# Mutating a nanobody against a rhodanese-like protein

The target is a rhodanese-like domain-containing protein from a Chitinophagales bacterium.

Target sequence: MNTMIPSITLHELKNLLEKDHEKVLLIDVRSKEEFETQHIPGAVNIPASELKELEQNSTERKTIVTICNHGGNRSQNAAQAFRDSGAKNSHYLEGGTAGWFDQETKVSSIH

Starting nanobody, numbered sequentially: QVQLVESGGGLVQAGGSLRLSCAASGNSFTLAVMGWYRQTPGSQRELVATIVRIRGKFAGNTNYVDSVKGRFTISGDNAKNTVYLQMSSLKPEDTAVYYCNLDVILAPTPVESSYWGQGTQVTVSS

The predicted pose of the binder on its target:
């Protein structure tokens, strides 16, 4: 059985940002090209390939949320890499960038 | 401790150029983001541009707010431990106080999560 990597839902992320946005860091681990096409506002782009050389025994200063297109392997592996380096408060975003913008563009037809 | 010192602001005519500098001291970060923000009176600080630092060195990971894309370039000089904002094709709406920021993601020792410079005024006249 694989160890489950901690995640955060889109709802949970929006609550954290509302409560204390200065303590949350959004890290988009997609390519620069994907990031430039569309990204969650406030996210920082650090492609997953650049996270392979993180030093051990580091401490995070904020809640780290890793983001890819749909909460897939790139973001899950990135969250694990941060945790392996010592940043225990690291999570991947369920639904990813696509999920975030699907929620923002869902303007229901209210009758 | 980390100190950030901005310079390079001033008065310039529309269409002109300026280069802002932010010299940093006291680096001990595994992963950090440096950037430029700007603020006009009565408004919140607005992100302008960011650049990532990995093990103290500037990486090529940059981002810009849409309003400055193609006109502003953020870069870093590892030897001088300095980040730059090259501003070109300046417009009156670029008038603001520009602040240098360092946001710490990972560090091997306890440090502040964020550091700010004192700000430097940029004024673009028509």
């Amino acid at each position: 059985m694989n160890t489950m990597i901690p995640s955060i839902t889109l709802h949970e992320l929006k609550n954290l940002l509302e409560k204390d946005h200065e303590k949350v860091l959004l890290i988009d681990v997609r390519s620069k090209e994907e990031f430039e096409t569309q990204h969650i506002p406030g996210a920082v782009n650090i492609p997953a390939s650049e996270l392979k050389e993180l030093e051990q025994n580091s401490t995070e200063r904020k809640t780290i949320v890793t983001i890819c297109n749909h909460g897939g392997n790139r973001s899950q592996n990135a969250a694990q890499a941060f945790r392996d380096s010592g940043a225990k408060n690291s999570h991947y975003l369920e639904g990813g960038t696509a999920g975030w913008f699907d929620q923002e563009t869902k303007v229901s037809s209210i009758h | 401790q980390v100190q950030l010192v901005e310079s390079g602001g001033g008065l310039v005519q529309a269409g002109g150029s300026l280069r802002l500098s932010c010299a940093a001291s006291g680096n001990s970060f595994t992963l950090a983001v440096m950037g430029w923000y700007r603020q006009t009176p009565g408004s919140q600080r607005e992100l302008v541009a960011t650049i990532v630092r990995i093990r103290g060195k500037f990486a090529g990971n940059t981002n810009y707010v849409d309003s400055v894309k193609g006109r502003f370039t953020i870069s870093g000089d590892n030897a001088k431990n300095t980040v730059y904002l090259q501003m070109s094709s300046l417009k009156p709406e670029d008038t603001a106080v520009y602040y240098c920021n360092l946001d710490v993601i990972l560090a091997p020792t306890p440090v502040e999560s964020s550091y700010w410079g004192q700000g430097t005024q940029v004024t673009v006249s028509s």

All structures and binding effects here are computed rather than measured, so they may be mistaken.

## 1. Ile105Trp + Ala107Tyr

In the binder's CDR3, Ile105 rests against target Leu25, Ile27 and Phe82, while Ala107 grazes target Ser58 and Thr59. Predicted affinity is essentially unchanged, so the starting design stays.

Trp105 trades target Phe82 for Val44, and Tyr107 hydrogen-bonds to target Thr59 and Arg61. Binder Leu106 loses target Leu54, so gains and losses may cancel.

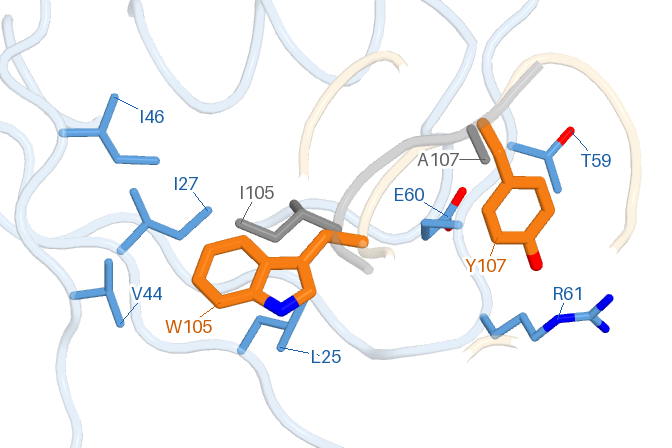
Ile105Trp + Ala107Tyr near target Leu25, Val44 and Arg61, with old side chains gray, new ones orange and target residues blue. Each close-up shows one of several predicted models, with close polar atoms joined by dashes; the text counts only contacts that most of the models share.

## 2. Asp103Tyr

Asp103 in CDR3 forms a salt bridge with target Lys62. Replacing it is predicted to improve binding, and this mutant becomes the running best.

Tyr103 lies against target Glu60 and Lys62 and hydrogen-bonds to Glu60, while the neighboring binder backbone bonds to target Thr59. Removing a negative charge near an acidic loop may also help.

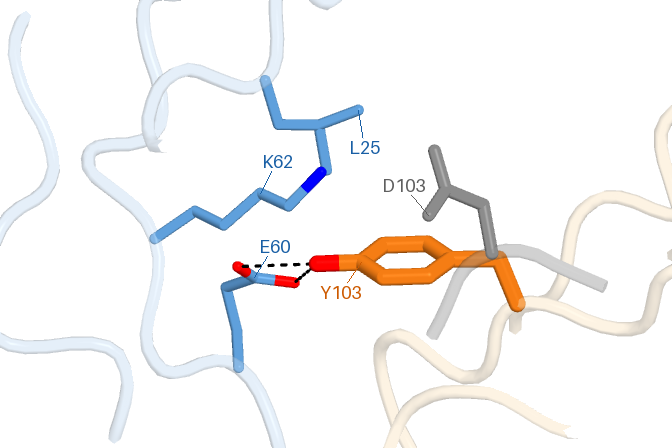
Asp103Tyr with target Leu25, Glu60 and Lys62.

## 3. Val104Pro + Leu106Arg

In CDR3, Val104 makes a backbone hydrogen bond to target Thr59, and Leu106 contacts target Leu54, Asn57 and Ser58. The pair scores above the running best and is carried forward.

The pose shifts, and Arg106 bonds to the target backbone at Glu50 and Lys52. Binder Arg45 and Arg55 gain salt bridges to target Glu22 and Glu50, respectively. Pro104 has no lasting contact but may stiffen the loop; neither mutation can be credited alone.

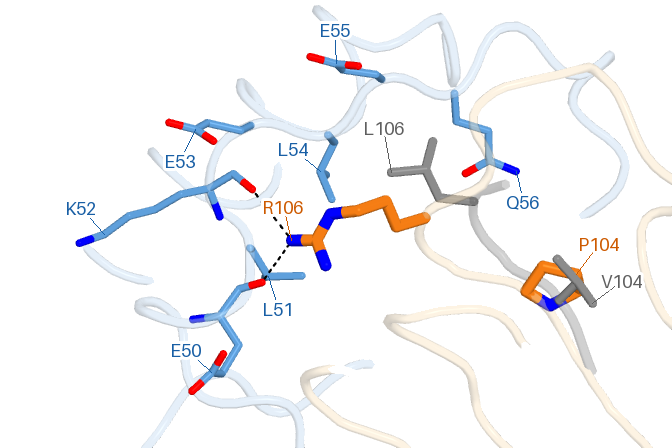
Val104Pro + Leu106Arg beside the target stretch from Glu50 to Gln56.

## 4. Ile54Val + Pro108Gly

Ile54 in CDR2 leans on target Glu50, and Pro108 in CDR3 just brushes target Glu55. Predicted affinity decreases sharply.

Both replacements keep those contacts, which leaves the drop unexplained. Added loop flexibility from glycine is one possibility.

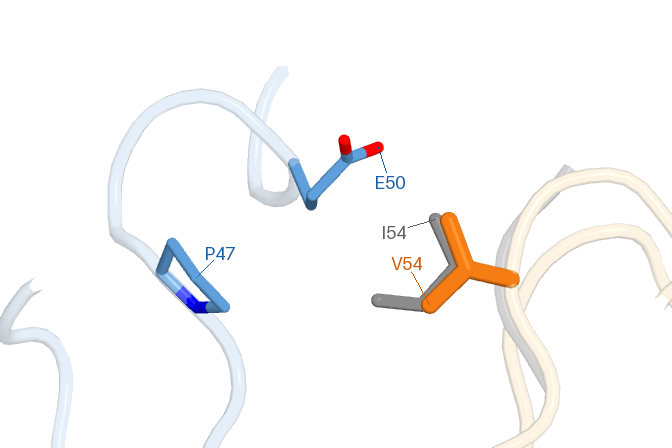
Ile54Val with target Pro47 and Glu50.

## 5. Thr50His + Val52Asp

The CDR2 residues Thr50 and Val52 sit against target Val44 and Ile46, respectively. This mutant is expected to be a much weaker binder.

No reliable binding arrangement emerges. A charge and a bulkier polar ring probably suit this hydrophobic strand poorly.

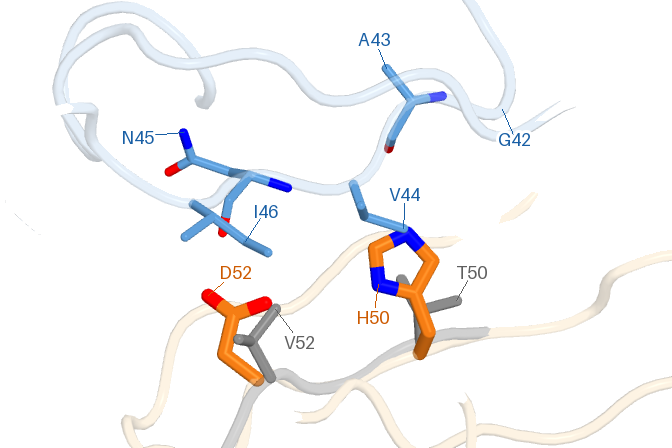
Thr50His + Val52Asp laid onto the earlier pose, beside target Val44 and Ile46.

## 6. Leu31Trp + Tyr103Lys + Arg106Leu + Pro108Ser

Leu31 in CDR1 touches target Ile46. In CDR3, Tyr103 contacts target Leu25 and Lys62, Arg106 bonds to the target backbone, and Pro108 skims target Glu55. The combination is predicted to bind more tightly and becomes the running best.

In a shifted pose, Trp31 covers target Leu51 and Leu54, and the restored Leu106 nestles among target Leu54, Glu55, Ser58 and Phe82. Binder Ser108 and Thr30 hydrogen-bond to target Glu55, while Lys103 scarcely reaches target Glu22. Better burial of nonpolar surface is a plausible reason, though the four effects cannot be separated.

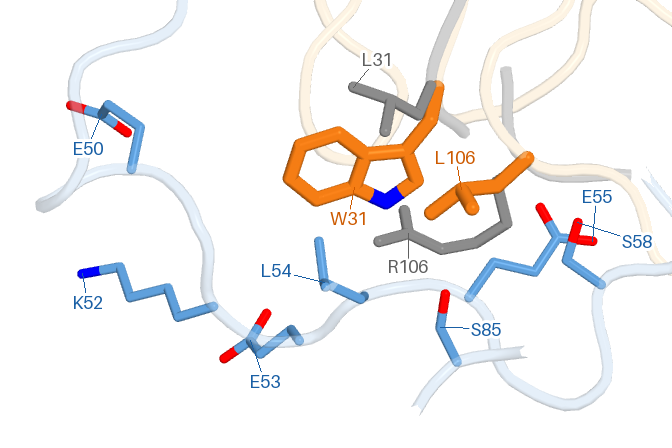
Arg106Leu and Leu31Trp near target Leu54, Glu55 and Ser58, with the old binder laid onto the new pose.

## 7. Thr50Asp + Ser114Tyr

Binder Thr50 meets target Val44, and Ser114 in CDR3 hydrogen-bonds to target Glu22. The mutant scores far below the running best.

Tyr114 finds target Glu22, Lys62 and the Val24 backbone, but Asp50 hardly reaches target Val44, and binder Val52 and Ile54 lose contacts on the same strand. A carboxylate beside that nonpolar patch is the likelier culprit.

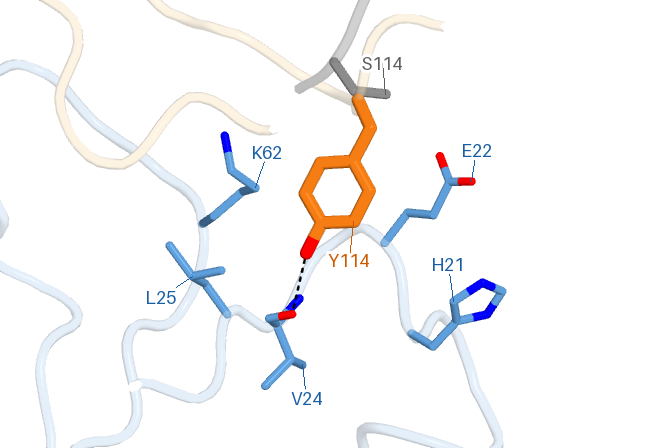
Ser114Tyr with target Glu22, Val24 and Lys62.

## 8. Arg55Gly

Arg55 in CDR2 holds target Glu50 through a salt bridge and a bond to its backbone, and lies along target Lys52 and Glu53. The mutation is predicted to impair binding severely.

Glycine keeps no stable contact, and binder Thr50 and Val52 lose target Val44. The long, positive side chain appears to anchor CDR2 at this acidic patch.

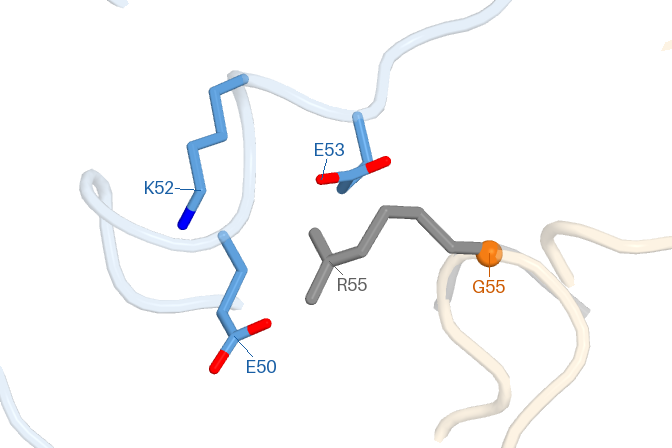
Arg55Gly with target Glu50, Lys52 and Glu53.

## 9. Pro104Leu + Ser108Trp + Ser113Arg + Ser114Asp

In CDR3, Pro104 and Ser113 make backbone bonds to target Lys62, while Ser108 and Ser114 bond to target Glu55 and Glu22, respectively. Predicted affinity decreases.

Trp108 keeps its bond and spreads over target Gln56 and Asn57, but Leu104 and Arg113 make only glancing contact. Asp114 pairs with target Lys62 yet sits near the negative Glu22. Repulsion and lost backbone bonds may outweigh the gains.

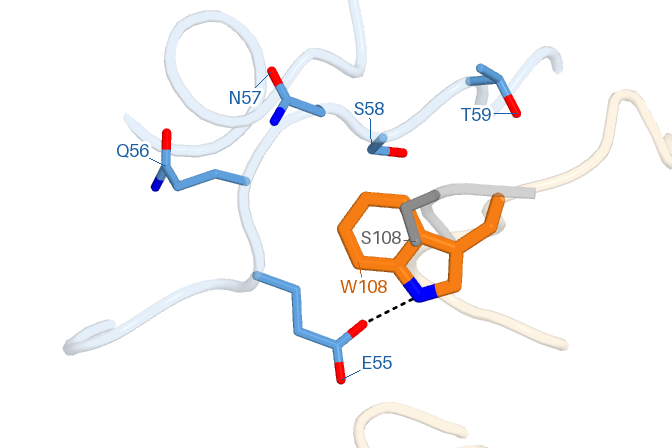
Ser108Trp beside the target loop from Glu55 to Thr59.

## 10. Arg55Gln + Pro104Ile + Leu106Phe + Ser114Ala

Binder Arg55, Pro104 and Ser114 bond to target Glu50, Lys62 and Glu22, respectively, and Leu106 sits by target Leu54 and Phe82. The mutant is predicted to bind far more weakly.

Gln55 bonds to the backbone of target Glu53 but cannot form a salt bridge, and Ile104 and Ala114 disengage. Phe106 reaches target Ile64, apparently without making up for the lost polar contacts.

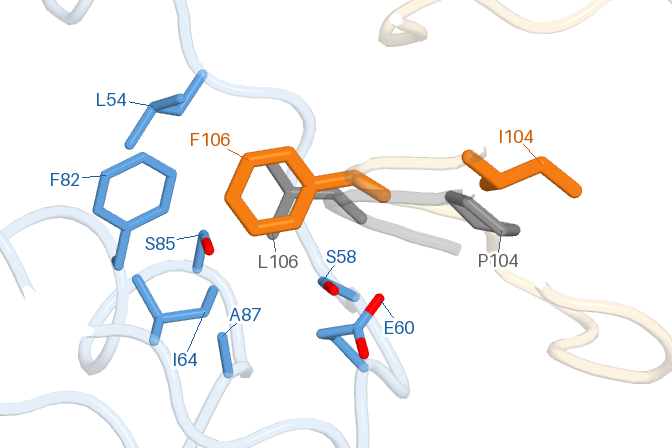
Leu106Phe and Pro104Ile with target Leu54, Glu60, Ile64 and Phe82.

## 11. Arg55Asn + Ala107Phe

Binder Arg55 pairs with target Glu50, and Ala107 makes backbone bonds to target Ser58 and Thr59. A much weaker binder is expected from these mutations.

Asn55 only grazes target Glu53, and Phe107 retains just a bond to target Thr59. Given the glycine result, losing arginine could be reason enough.

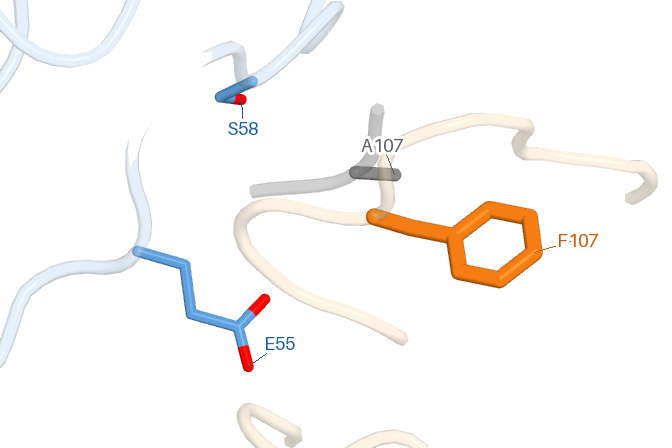
Ala107Phe with target Glu55 and Ser58.

## 12. Ile54Tyr

Binder Ile54 lies against target Ile46 and Glu50. With tyrosine there, the design scores below the running best.

The ring keeps both contacts and adds target Pro47, but binder Thr50, Arg55 and Asn63 lose target Val44, Glu53 and Phe35, respectively. Its bulk probably displaces its neighbors.

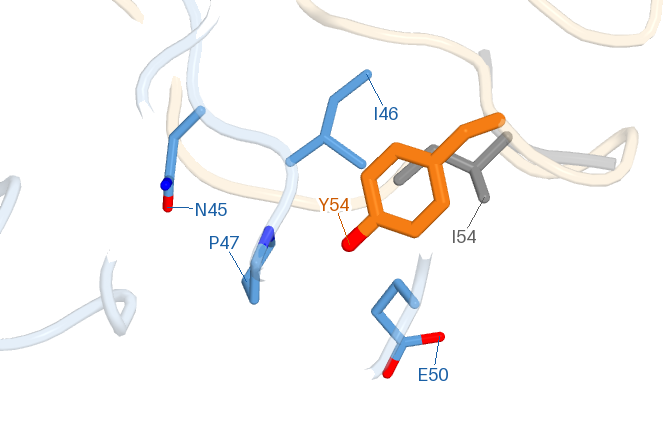
Ile54Tyr with target Ile46, Pro47 and Glu50.

## 13. Ser108Thr + Thr109Pro

In CDR3, Ser108 hydrogen-bonds to target Glu55, and the Thr109 backbone to target Thr59. These mutations are predicted to impair binding.

Both bonds disappear: Thr108 brushes target Asn57, and Pro109 simply rests on target Thr59. Binder Ala107 loses backbone bonds too. Proline, rigid and lacking an amide hydrogen, may disturb this network.

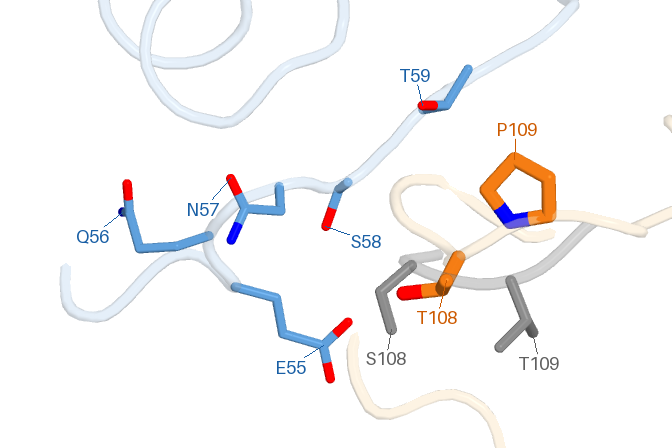
Ser108Thr + Thr109Pro with target Glu55, Asn57 and Thr59.

## 14. Val52Tyr + Arg55Lys + Ser108Asp + Ser113Leu

Binder Val52 covers target Val44 and Ile46, while Arg55, Ser108 and Ser113 bond to target Glu50, Glu55 and Lys62, respectively. Predicted affinity decreases steeply.

The complex cannot be modelled with confidence. Crowding by Tyr52, loss of arginine's bonding geometry, and repulsion between Asp108 and target Glu55 are all candidates.

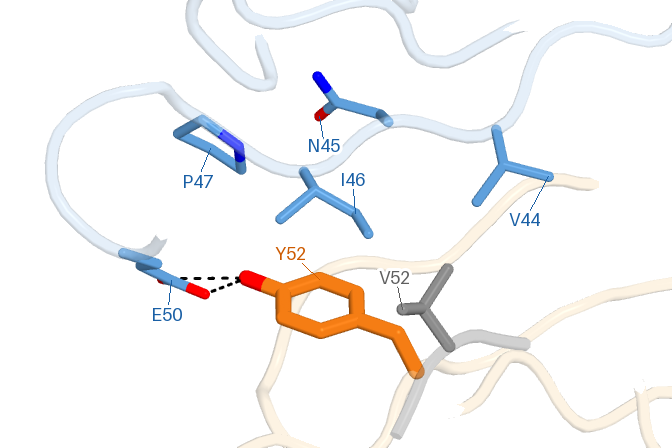
Val52Tyr with target Val44, Asn45 and Ile46.

## 15. Ile54Val

This mutation trims one carbon from binder Ile54, which touches target Ile46 and Glu50. It scores about level with the running best, so isoleucine stays.

Valine keeps only target Ile46, which seems sufficient. That casts suspicion on Pro108Gly in mutant 4, although the background and pose differ.

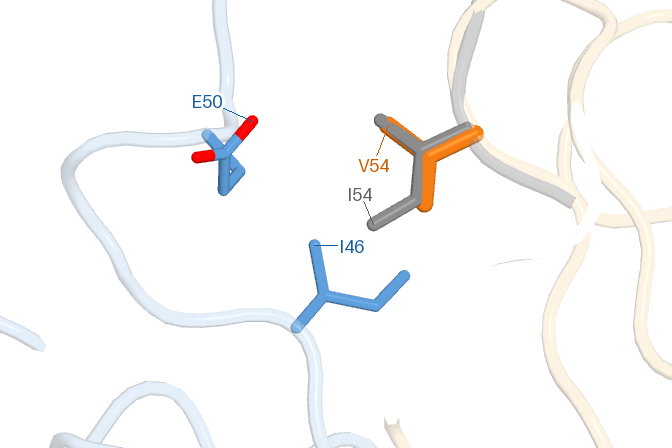
Ile54Val with target Ile46 and Glu50.

## 16. Ile54Met + Ile105Ser

Binder Ile54 contacts target Ile46 and Glu50, and Ile105 contacts target Leu25 and Phe82. The pair is predicted to bind much more weakly.

There is no trustworthy pose to inspect. Small, polar serine probably leaves a hydrophobic patch uncovered, though methionine may contribute.

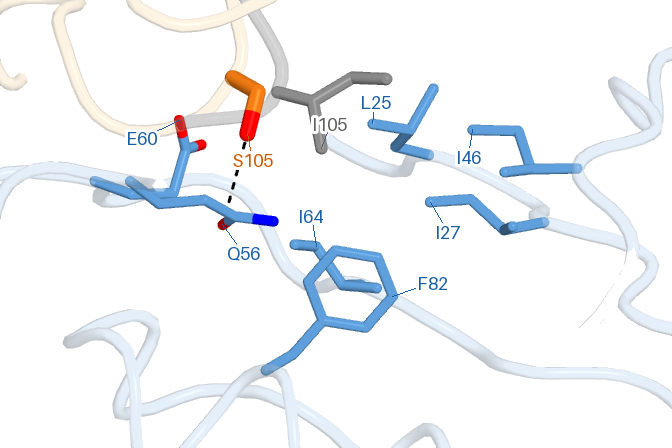
Ile105Ser with target Leu25, Ile27 and Phe82.

## 17. Ala107Asp

Binder Ala107 engages target Ser58 and Thr59 through its backbone. The aspartate mutant scores far below the running best.

Asp107 retains only a bond to target Thr59, and binder Trp31, Thr50 and Ile54 lose nonpolar contacts. The target loop carries Glu55 and Glu60, so it may repel the added charge.

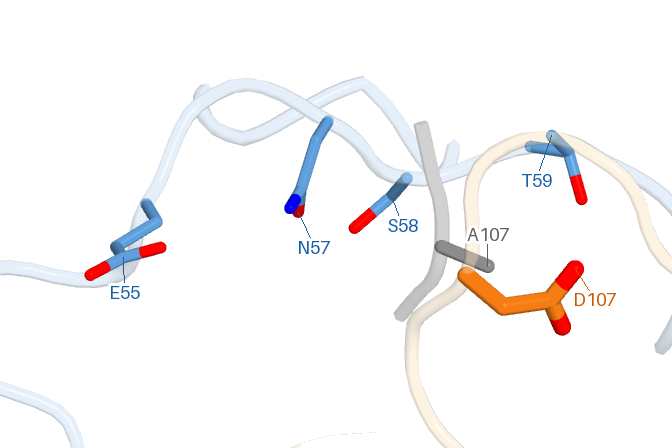
Ala107Asp with target Glu55, Ser58 and Thr59.

## 18. Trp31Leu + Ser108Pro + Thr109Val + Ser114Gln

Binder Trp31 covers target Leu51 and Leu54, while Ser108, Thr109 and Ser114 bond to target Glu55, Thr59 and Glu22, respectively. The result is expected to be a far weaker binder.

Leu31 meets target Phe82 instead, Val109 bonds to target Ser58, and Pro108 and Gln114 make no hydrogen bonds to the target. CDR2 also loses packing. Undoing two mutations from mutant 6 plausibly contributes, but neither is isolated.

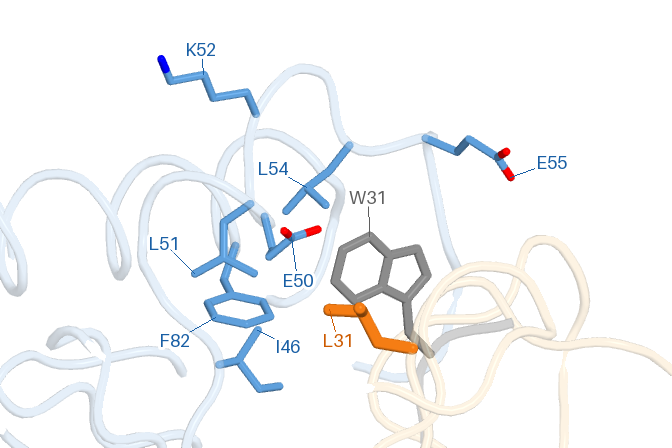
Trp31Leu with target Leu51, Leu54 and Phe82.

## What this target wants from a binder

The best design overall is mutant 6, which is predicted to bind far more tightly than the start. Its net changes are Leu31Trp + Asp103Lys + Val104Pro + Pro108Ser.

Final sequence: QVQLVESGGGLVQAGGSLRLSCAASGNSFTWAVMGWYRQTPGSQRELVATIVRIRGKFAGNTNYVDSVKGRFTISGDNAKNTVYLQMSSLKPEDTAVYYCNLKPILASTPVESSYWGQGTQVTVSS

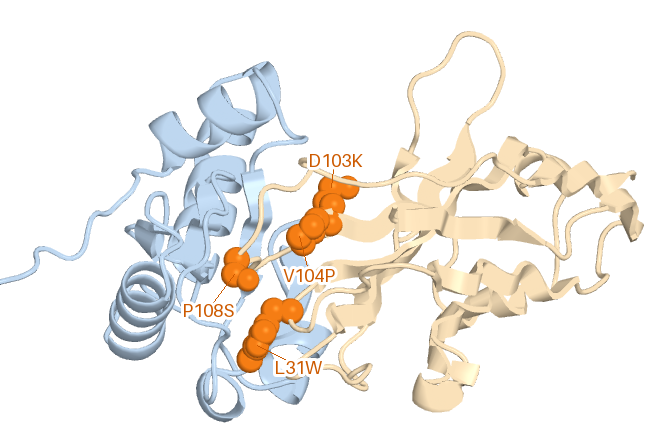
The final complex, with the target pale blue, the binder pale orange and side chains that differ from the start as orange spheres.

The predictions favor nonpolar cover in two places. Compact binder residues Val33, Thr50, Val52 and Ile54 (or valine) fit target Val44 and Ile46. The hydrophobic trio Trp31, Ile105 and Leu106 covers target Leu25, Leu51, Leu54 and Phe82.

Around these patches, they favor binder Arg55 against target Glu50; every mutant replacing it scores far lower, though only glycine is tested alone. In CDR3, the favored design has Pro104, Ala107, Thr109 and Ser113 making backbone bonds to target Ser58, Thr59 and Lys62, with small hydroxyl residues Ser108 and Ser114 meeting target Glu55 and Glu22.

The predictions argue against aspartate at binder position 107 and tyrosine at 54. Less directly, they disfavor acids at 50 and 52, a small polar residue at 105, and extra contacts gained at the cost of CDR2's hold on target Val44.